# A nanobody against a Methyloligella YARHG domain-containing protein

The target is a YARHG domain-containing protein from Methyloligella.

Target sequence: MQAYVTTAVAYALLLGTTVLATADMLKYDGMCAMGLASGKTIQTNCNISEEIAGMHYCFGSEEAKAKFMETPEPNIAKAEKFYQSLE

Starting nanobody, numbered sequentially along the chain: EVKLVESGGGLVQPGGSLRLSCAASGSIIIMPIMGWYRQTPGKQRDLVADIKIRGRTNYGDSVKGRFTISRDNTKNTVYLQMNSLKPEDTAVYYCYGMDSDYNEYWGQGTQVTVSS

Modelled complex:
């Protein structure tokens, strides 16, 4: 695994492309992350967003984004817990 | 006020395909469950398929393997791809939704007719 994965990653990086790293890792199907942290499934158009650790988080408003980013680790934990409880 | 708006019904020959769409308008809240039921005259509405917010699906036995339900939560829309259509699939197809307060919503229905 490690040798195969390293070869694939190194090969992509050496070609100067980020094809493997450019995949948009959209969290929560574009739902508002602060909404999920609060137990709500709020649709967004992802015009307001933030990339955190390679993941793309969307928000329903700048106010929701600002609130989320005040304490991102606890809010991610809440959003993740709620999202995983959904089927 | 939430409304379910269906499209895509019509007349098709046996073995053909149709794709139904249903958009939930009037709310930014994504419905936990959306789906499709169908009804022939004199009978109750029967489940065709439903899909939960994260994509878990449930199908009626008579459509498994031929129909595929999907949803796009960024558009609050559910789709039903109907392949290998048979005359017994002829019915009015109703879009269905249930919100987080367990209120149920129904579209106006769209006629699907499979006939040679």
């Amino acid at each position: 695994m490690q040798a195969y994965v390293t070869t694939a990653v190194a090969y992509a990086l050496l070609l100067g492309t980020t094809v493997l790293a450019t995949a948009d890792m959209l969290k929560y199907d574009g739902m508002c992350a602060m909404g999920l942290a609060s137990g709500k499934t709020i649709q967004t158009n992802c015009n307001i967003s933030e990339e955190i650790a390679g993941m793309h988080y969307c928000f329903g408003s700048e106010e929701a984004k600002a609130k989320f980013m005040e304490t991102p680790e606890p809010n991610i934990a809440k959003a993740e817990k709620f999202y995983q409880s959904l089927e | 006020e939430v409304k379910l708006v269906e499209s895509g019904g019509g007349l098709v020959q046996p073995g053909g395909s149709l794709r139904l769409s249903c958009a939930a308008s009037g709310s930014i809240i994504i419905m936990p469950i959306m789906g499709w039921y169908r009804q022939t005259p004199g009978k109750q509405r029967d489940l065709v398929a439903d899909i939960k917010i994260r994509g878990r699906t449930n199908y009626g036995d008579s459509v498994k393997g031929r129909f595929t339900i999907s949803r796009d939560n960024t558009k609050n829309t559910v789709y039903l791809q109907m392949n290998s259509l048979k005359p017994e699939d002829t019915a009015v197809y109703y879009c269905y939704g249930m919100d987080s307060d367990y209120n149920e919503y129904w579209g106006q229905g769209t006629q699907v007719t499979v006939s040679s």

All structures here are computed, and each change in binding reflects how a prediction model scores the variant's interface, with nothing measured.

## CDR1 and CDR2

Trial 1 changes the binder's Ile30 to Val in CDR1, and Arg54 to Gly and Gly55 to Ser in CDR2. The variant is predicted to bind far worse than the starting design, the running best. Ile30 lies against the target's Met31 and Gln43, while Arg54 engages its Tyr83, Gln84, Leu86 and Glu87. The variant cannot be placed reliably, and losing the arginine is a plausible but unisolated cause.

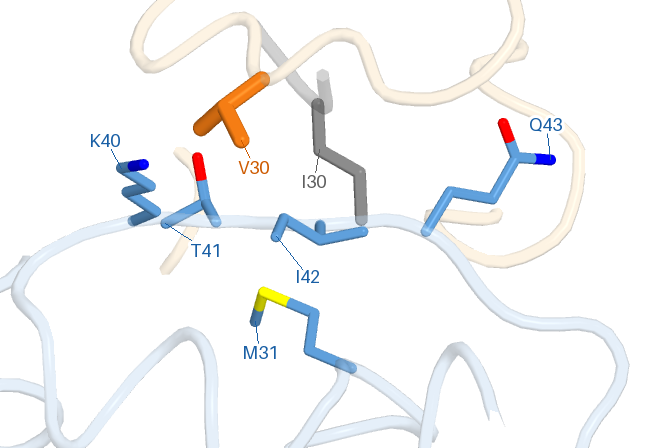
Ile30 to Val, overlaid on the earlier pose near target Met31 and Lys40 to Gln43, with the old side chain gray, the new one orange and target residues blue. These views use one predicted model apiece and draw its polar contacts as dashes; a bond that most other predictions lack is treated as absent in the text.

Trial 2 mutates Ile53 to Leu, Gly55 to Ser and Arg56 to Gln, all in CDR2, and the predicted effect is negative. Ile53 nestles against the target's Met31, Thr41 and Leu86, and Arg56 forms a salt bridge with its Glu87. The new pose is uncertain, but leucine's different branching or glutamine's lack of charge could each matter.

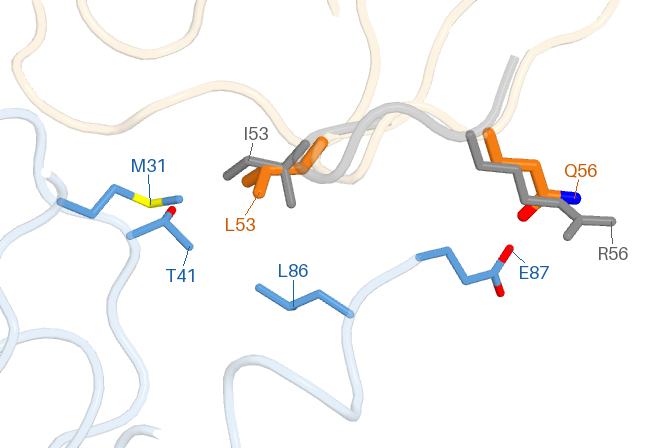
Ile53 to Leu and Arg56 to Gln, with target Met31, Thr41, Leu86 and Glu87.

Trial 3 changes Lys52 to Arg in CDR2, and the score is essentially unchanged. Lysine forms a salt bridge with the target's Glu87. Arginine keeps the charge and touches the same residue, though without that bridge here. The starting design remains the running best.

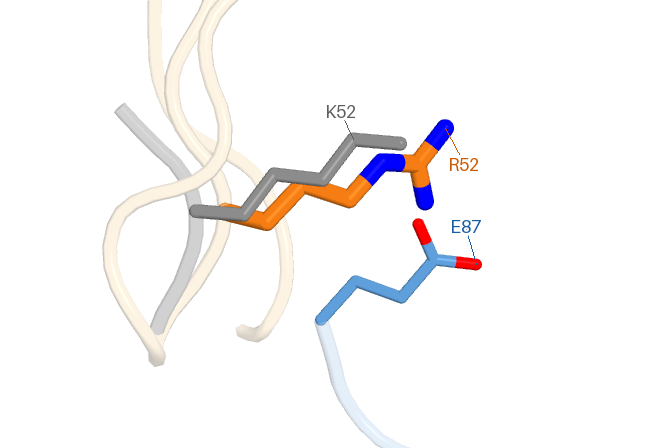
Lys52 to Arg beside target Glu87.

Trial 4 mutates only Arg54 to Leu, and the modelled interface deteriorates sharply. Arginine hydrogen-bonds to the target's Gln84 and the backbone of Tyr83, at the end of a helix. Leucine's side chain can do neither, and no dependable pose emerges, suggesting that hydrophobic contact is insufficient here.

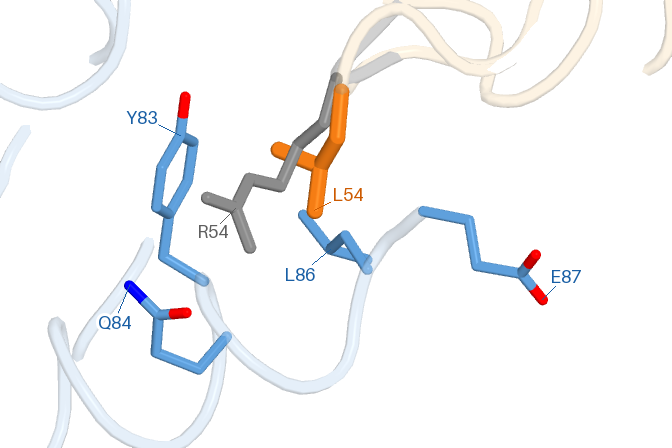
Arg54 to Leu, overlaid on the earlier pose with target Tyr83, Gln84, Leu86 and Glu87.

## Around the target's Lys40 to Gln43 loop

Trial 5 combines Ile29 to Phe and Ile30 to Val in CDR1 with Lys52 to Arg, and is predicted to bind better. Ile29 only grazes the target's Thr41 and Ile42, whereas the larger phenylalanine rests against Ile42, a contact the binder's Ile28 gives up. Val30 keeps isoleucine's contacts, including backbone hydrogen bonds with target Thr41. Arg52 now bridges to Glu87, and Arg54 gains a bond to the Gln84 backbone. The aromatic ring may explain the gain, but it is not tested alone. All three mutations enter the running best.

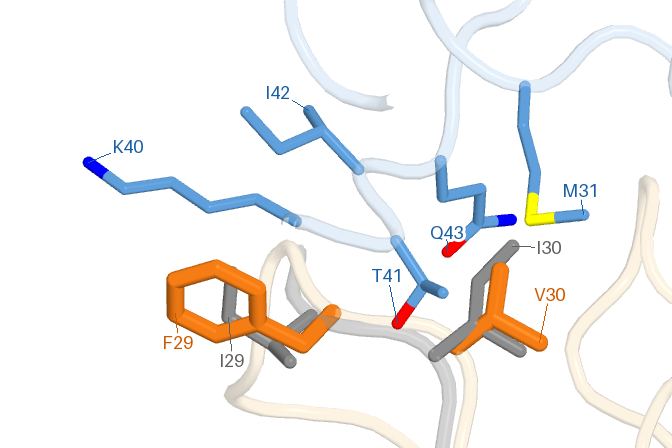
Ile29 to Phe and Ile30 to Val, with target Met31 and Lys40 to Gln43.

Trial 6 changes Val30 to Ala, Arg54 to Glu and Arg56 to Ile. The result is far inferior by the score, with no trustworthy pose. Alanine offers less surface to the target's Met31 and Gln43, isoleucine cannot replace the salt bridge, and glutamate would bring a negative charge near target Glu87. All three could contribute.

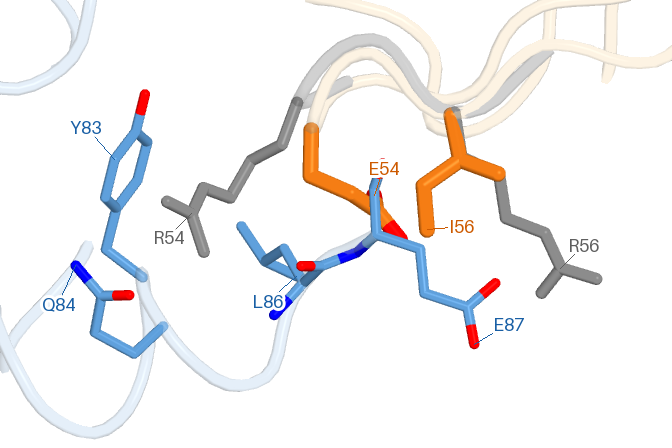
Arg54 to Glu and Arg56 to Ile, overlaid on the earlier pose with target Tyr83, Gln84, Leu86 and Glu87.

Trial 7 mutates Ser100 to Thr in CDR3, and the modelled interface improves. Serine has no consistent contact, while threonine, one methyl group larger, just brushes the target's Thr41. Arg54 meanwhile loses touch with target Leu86. These small shifts do not clearly explain the gain. Thr100 joins the running best.

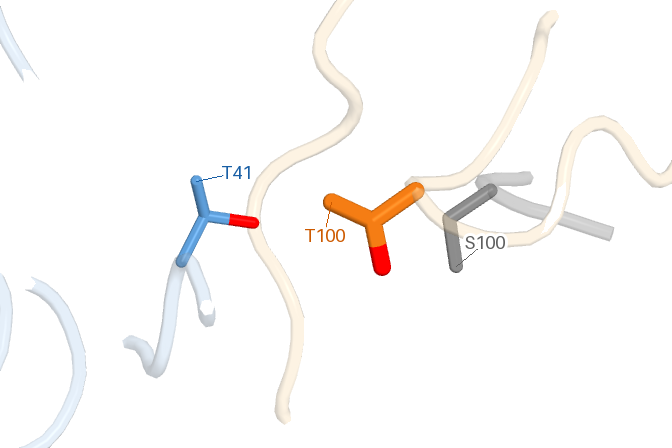
Ser100 to Thr near target Thr41.

Trial 8 changes Ile28 to Asp in CDR1, and the variant is predicted to bind worse. The backbone hydrogen bond with the target's Gln43 survives. New contacts even appear, from the binder's Asn73 to Gln43, Thr100 to Thr41, and Asp101 to Lys40 as a salt bridge. The contacts therefore do not account for the loss, though a charge may be unwelcome near the target's hydrophobic Ile42.

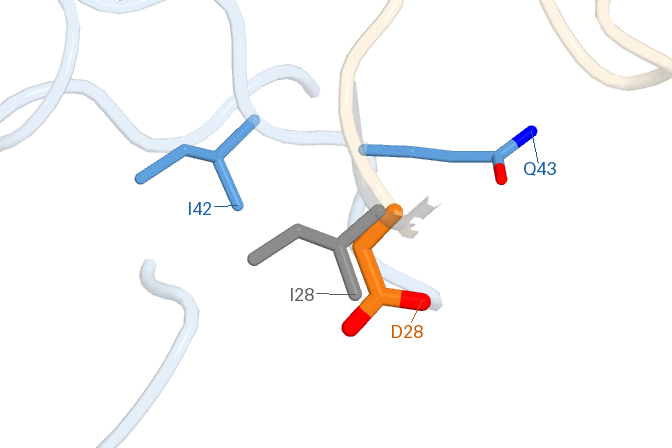
Ile28 to Asp, with target Ile42 and Gln43.

Trial 9 mutates Ile28 to Val, Phe29 to Ile and Arg56 to Phe, with a negative predicted effect. Val28 picks up the target's Ile42 and Arg54 regains Leu86, but Ile29 only skims the loop where phenylalanine lay against Lys40 and Ile42. Phe56 keeps its backbone bond and contact with target Glu87 but forms no salt bridge. Losing the ring at 29, the charge at 56, or both may be responsible.

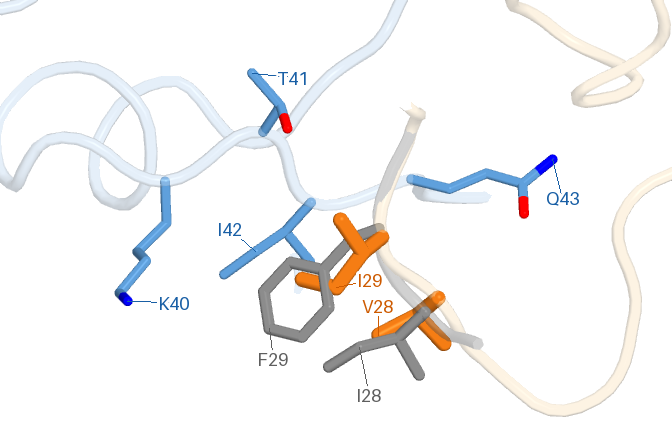
Ile28 to Val and Phe29 to Ile along target Lys40 to Gln43.

## Across the target's loop and helix

Trial 10 changes Phe29 to Val, Val30 to Ile and Arg54 to Leu. The modelled interface deteriorates greatly, and the pose is unresolved. Valine has less reach toward the target's Lys40 and Ile42, while Ile30 simply restores the starting residue. Leu54 caused a large drop alone in trial 4 and could suffice here.

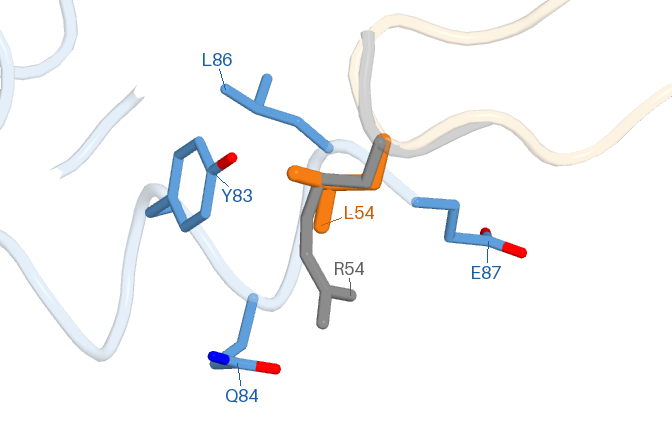
Arg54 to Leu, placed on the earlier pose beside target Tyr83, Gln84, Leu86 and Glu87.

Trial 11 combines Ile28 to Asn, Val30 to Asp and Arg52 to Lys, and is predicted to bind much worse. No reliable pose is found. Lysine and arginine were comparable in trial 3, so suspicion falls on CDR1, especially on a charge where valine meets the target's nonpolar Met31.

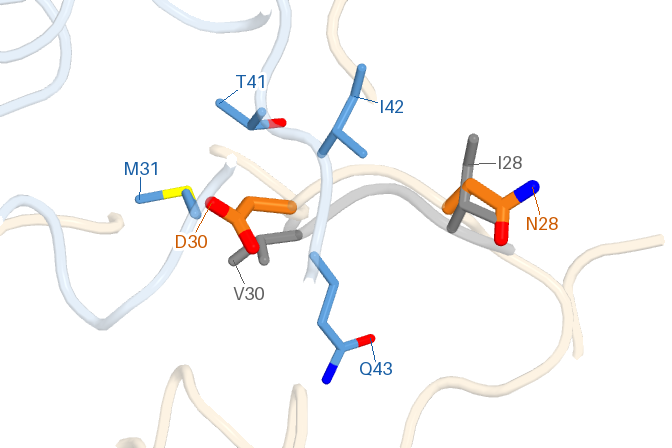
Ile28 to Asn and Val30 to Asp, overlaid on the earlier pose with target Met31, Thr41, Ile42 and Gln43.

Trial 12 mutates Arg54 to Tyr, and the predicted effect is strongly negative. Arginine bonds to both the side chain and backbone of the target's Gln84. Tyrosine is large and can donate a hydrogen bond, yet the variant finds no convincing placement. It probably cannot replace arginine's charge, flexibility and multiple donors.

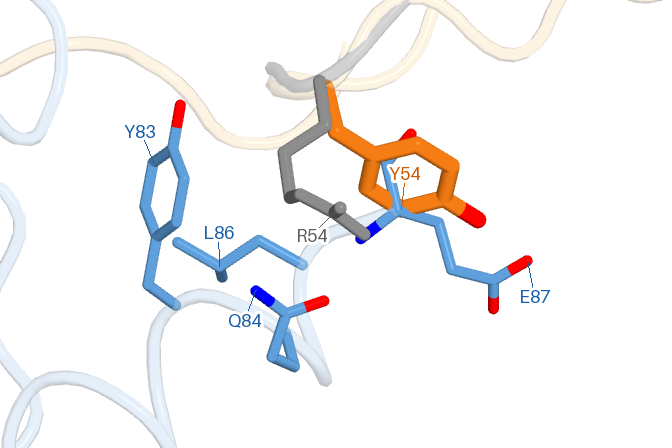
Arg54 to Tyr, overlaid on the earlier pose with target Tyr83, Gln84, Leu86 and Glu87.

Trial 13 changes Ile28 to Glu and Pro32 to Ser in CDR1, along with Arg54 to Leu. It is greatly inferior by the score, and its pose is uncertain. Ile28 bonds to the target's Gln43 through its backbone, and Pro32 only grazes Thr41. With Leu54 again removing the arginine's hydrogen bonds, little can be inferred about either CDR1 mutation.

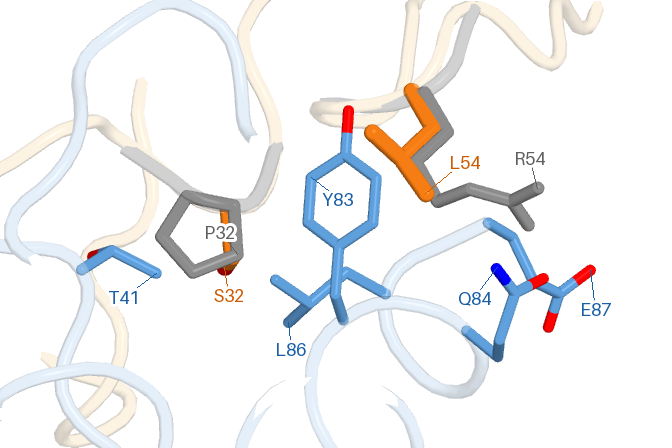
Pro32 to Ser and Arg54 to Leu, overlaid on the earlier pose with target Thr41, Tyr83, Gln84, Leu86 and Glu87.

Trial 14 mutates Ile28 to Leu, and predicted binding holds about level. The backbone bond with the target's Gln43 persists, and Phe29 adds a contact with Thr41. Together with trial 8, this suggests that position 28 prefers a nonpolar side chain without needing one exact shape. The running best keeps isoleucine.

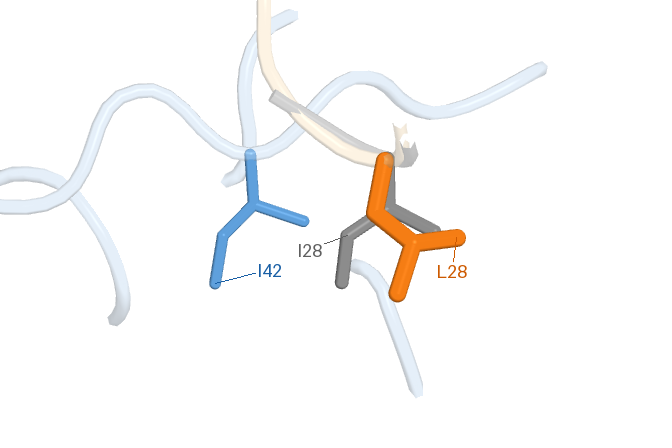
Ile28 to Leu near target Ile42.

## CDR2 around the target's Glu87

Trial 15 changes Arg52 to Asn, and the variant is predicted to bind far worse, with no credible pose. Asparagine is short and neutral, so it cannot reproduce the salt bridge to the target's Glu87. Since lysine serves about as well as arginine, length and positive charge appear to be what count.

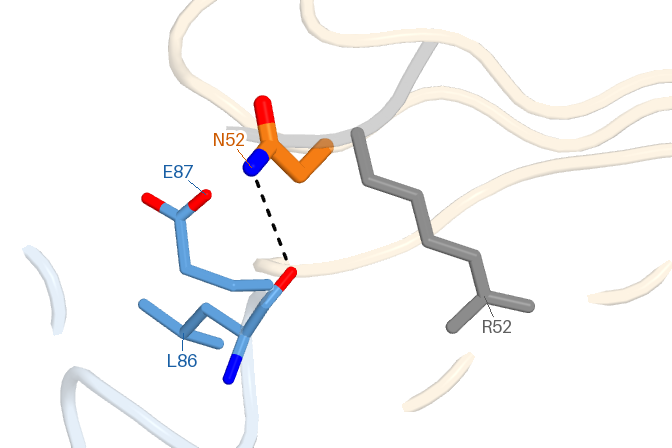
Arg52 to Asn, with target Leu86 and Glu87.

Trial 16 mutates Arg54 to Glu alone, and the modelled interface deteriorates severely, leaving the pose undetermined. Glutamate cannot donate arginine's hydrogen bonds to the target's Gln84. It is also likely repelled by Glu87 and by the partial negative charge at the helix's C-terminal end.

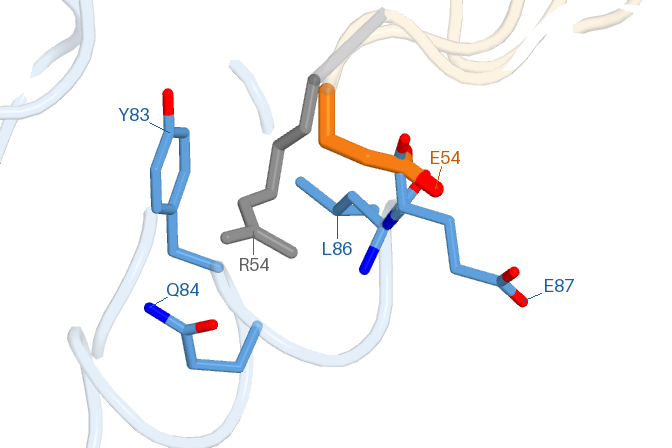
Arg54 to Glu, overlaid on the earlier pose with target Tyr83, Gln84, Leu86 and Glu87.

Trial 17 combines Pro32 to His, Arg54 to Lys and Arg56 to Leu, and is far inferior by the score. His32 loses proline's light touch on the target's Thr41, although Val30 gains contact there. Lys54 bonds to the backbones of target Tyr83 and Leu86 but loses Gln84. Leu56 still touches Glu87 without a salt bridge, and the backbone bonds from binder positions 55 and 56 to that residue disappear. Keeping a charge at 54 does not rescue this combination, though lysine's own effect is unknown.

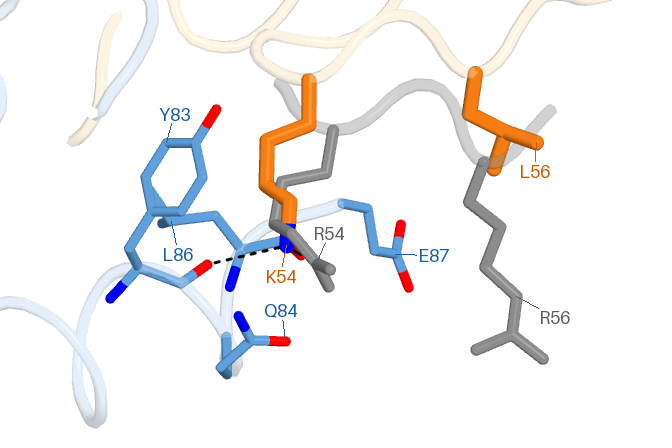
Arg54 to Lys and Arg56 to Leu, with target Tyr83, Gln84, Leu86 and Glu87.

## What the predictions favor

The overall best is the design from trial 7, carrying Ile29 to Phe, Ile30 to Val, Lys52 to Arg and Ser100 to Thr. It is predicted to bind far better than the start, with moderate confidence in its modelled interface.

Final sequence: EVKLVESGGGLVQPGGSLRLSCAASGSIFVMPIMGWYRQTPGKQRDLVADIRIRGRTNYGDSVKGRFTISRDNTKNTVYLQMNSLKPEDTAVYYCYGMDTDYNEYWGQGTQVTVSS

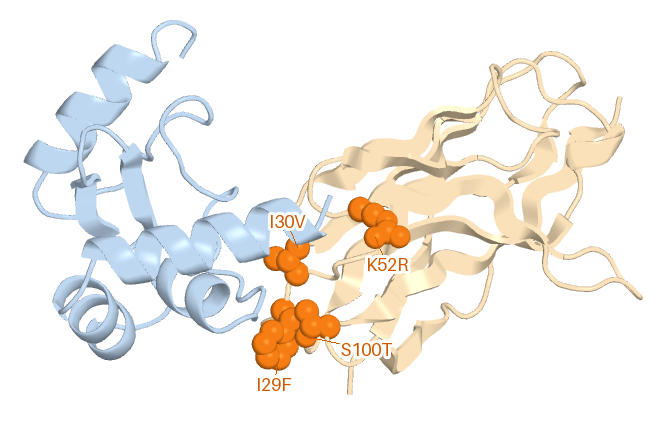
The final complex, with the target pale blue, the binder pale orange and side chains that differ from the start as orange spheres.

At the target's Tyr83 to Glu87, the predictions favor long, positively charged CDR2 side chains. Arg54 has the strongest support, since leucine, tyrosine and glutamate each cause a large predicted loss alone. Position 52 takes arginine or lysine. Arg56 adds another salt bridge to Glu87, though it is only ever replaced alongside other mutations.

Along the target's Lys40 to Gln43 loop, they favor backbone hydrogen bonds flanked by nonpolar side chains: isoleucine or leucine at binder position 28, probably phenylalanine at 29, and valine or isoleucine at 30. Ile53 spans target Met31, Thr41 and Leu86, and threonine is preferred to serine at 100. The framework's Asn73 and Thr74, never mutated, bond to target Asp29 and Gln43.

The changes to avoid are replacing Arg54, putting a short neutral residue at 52, and introducing aspartate at 28 or, less certainly, at 30.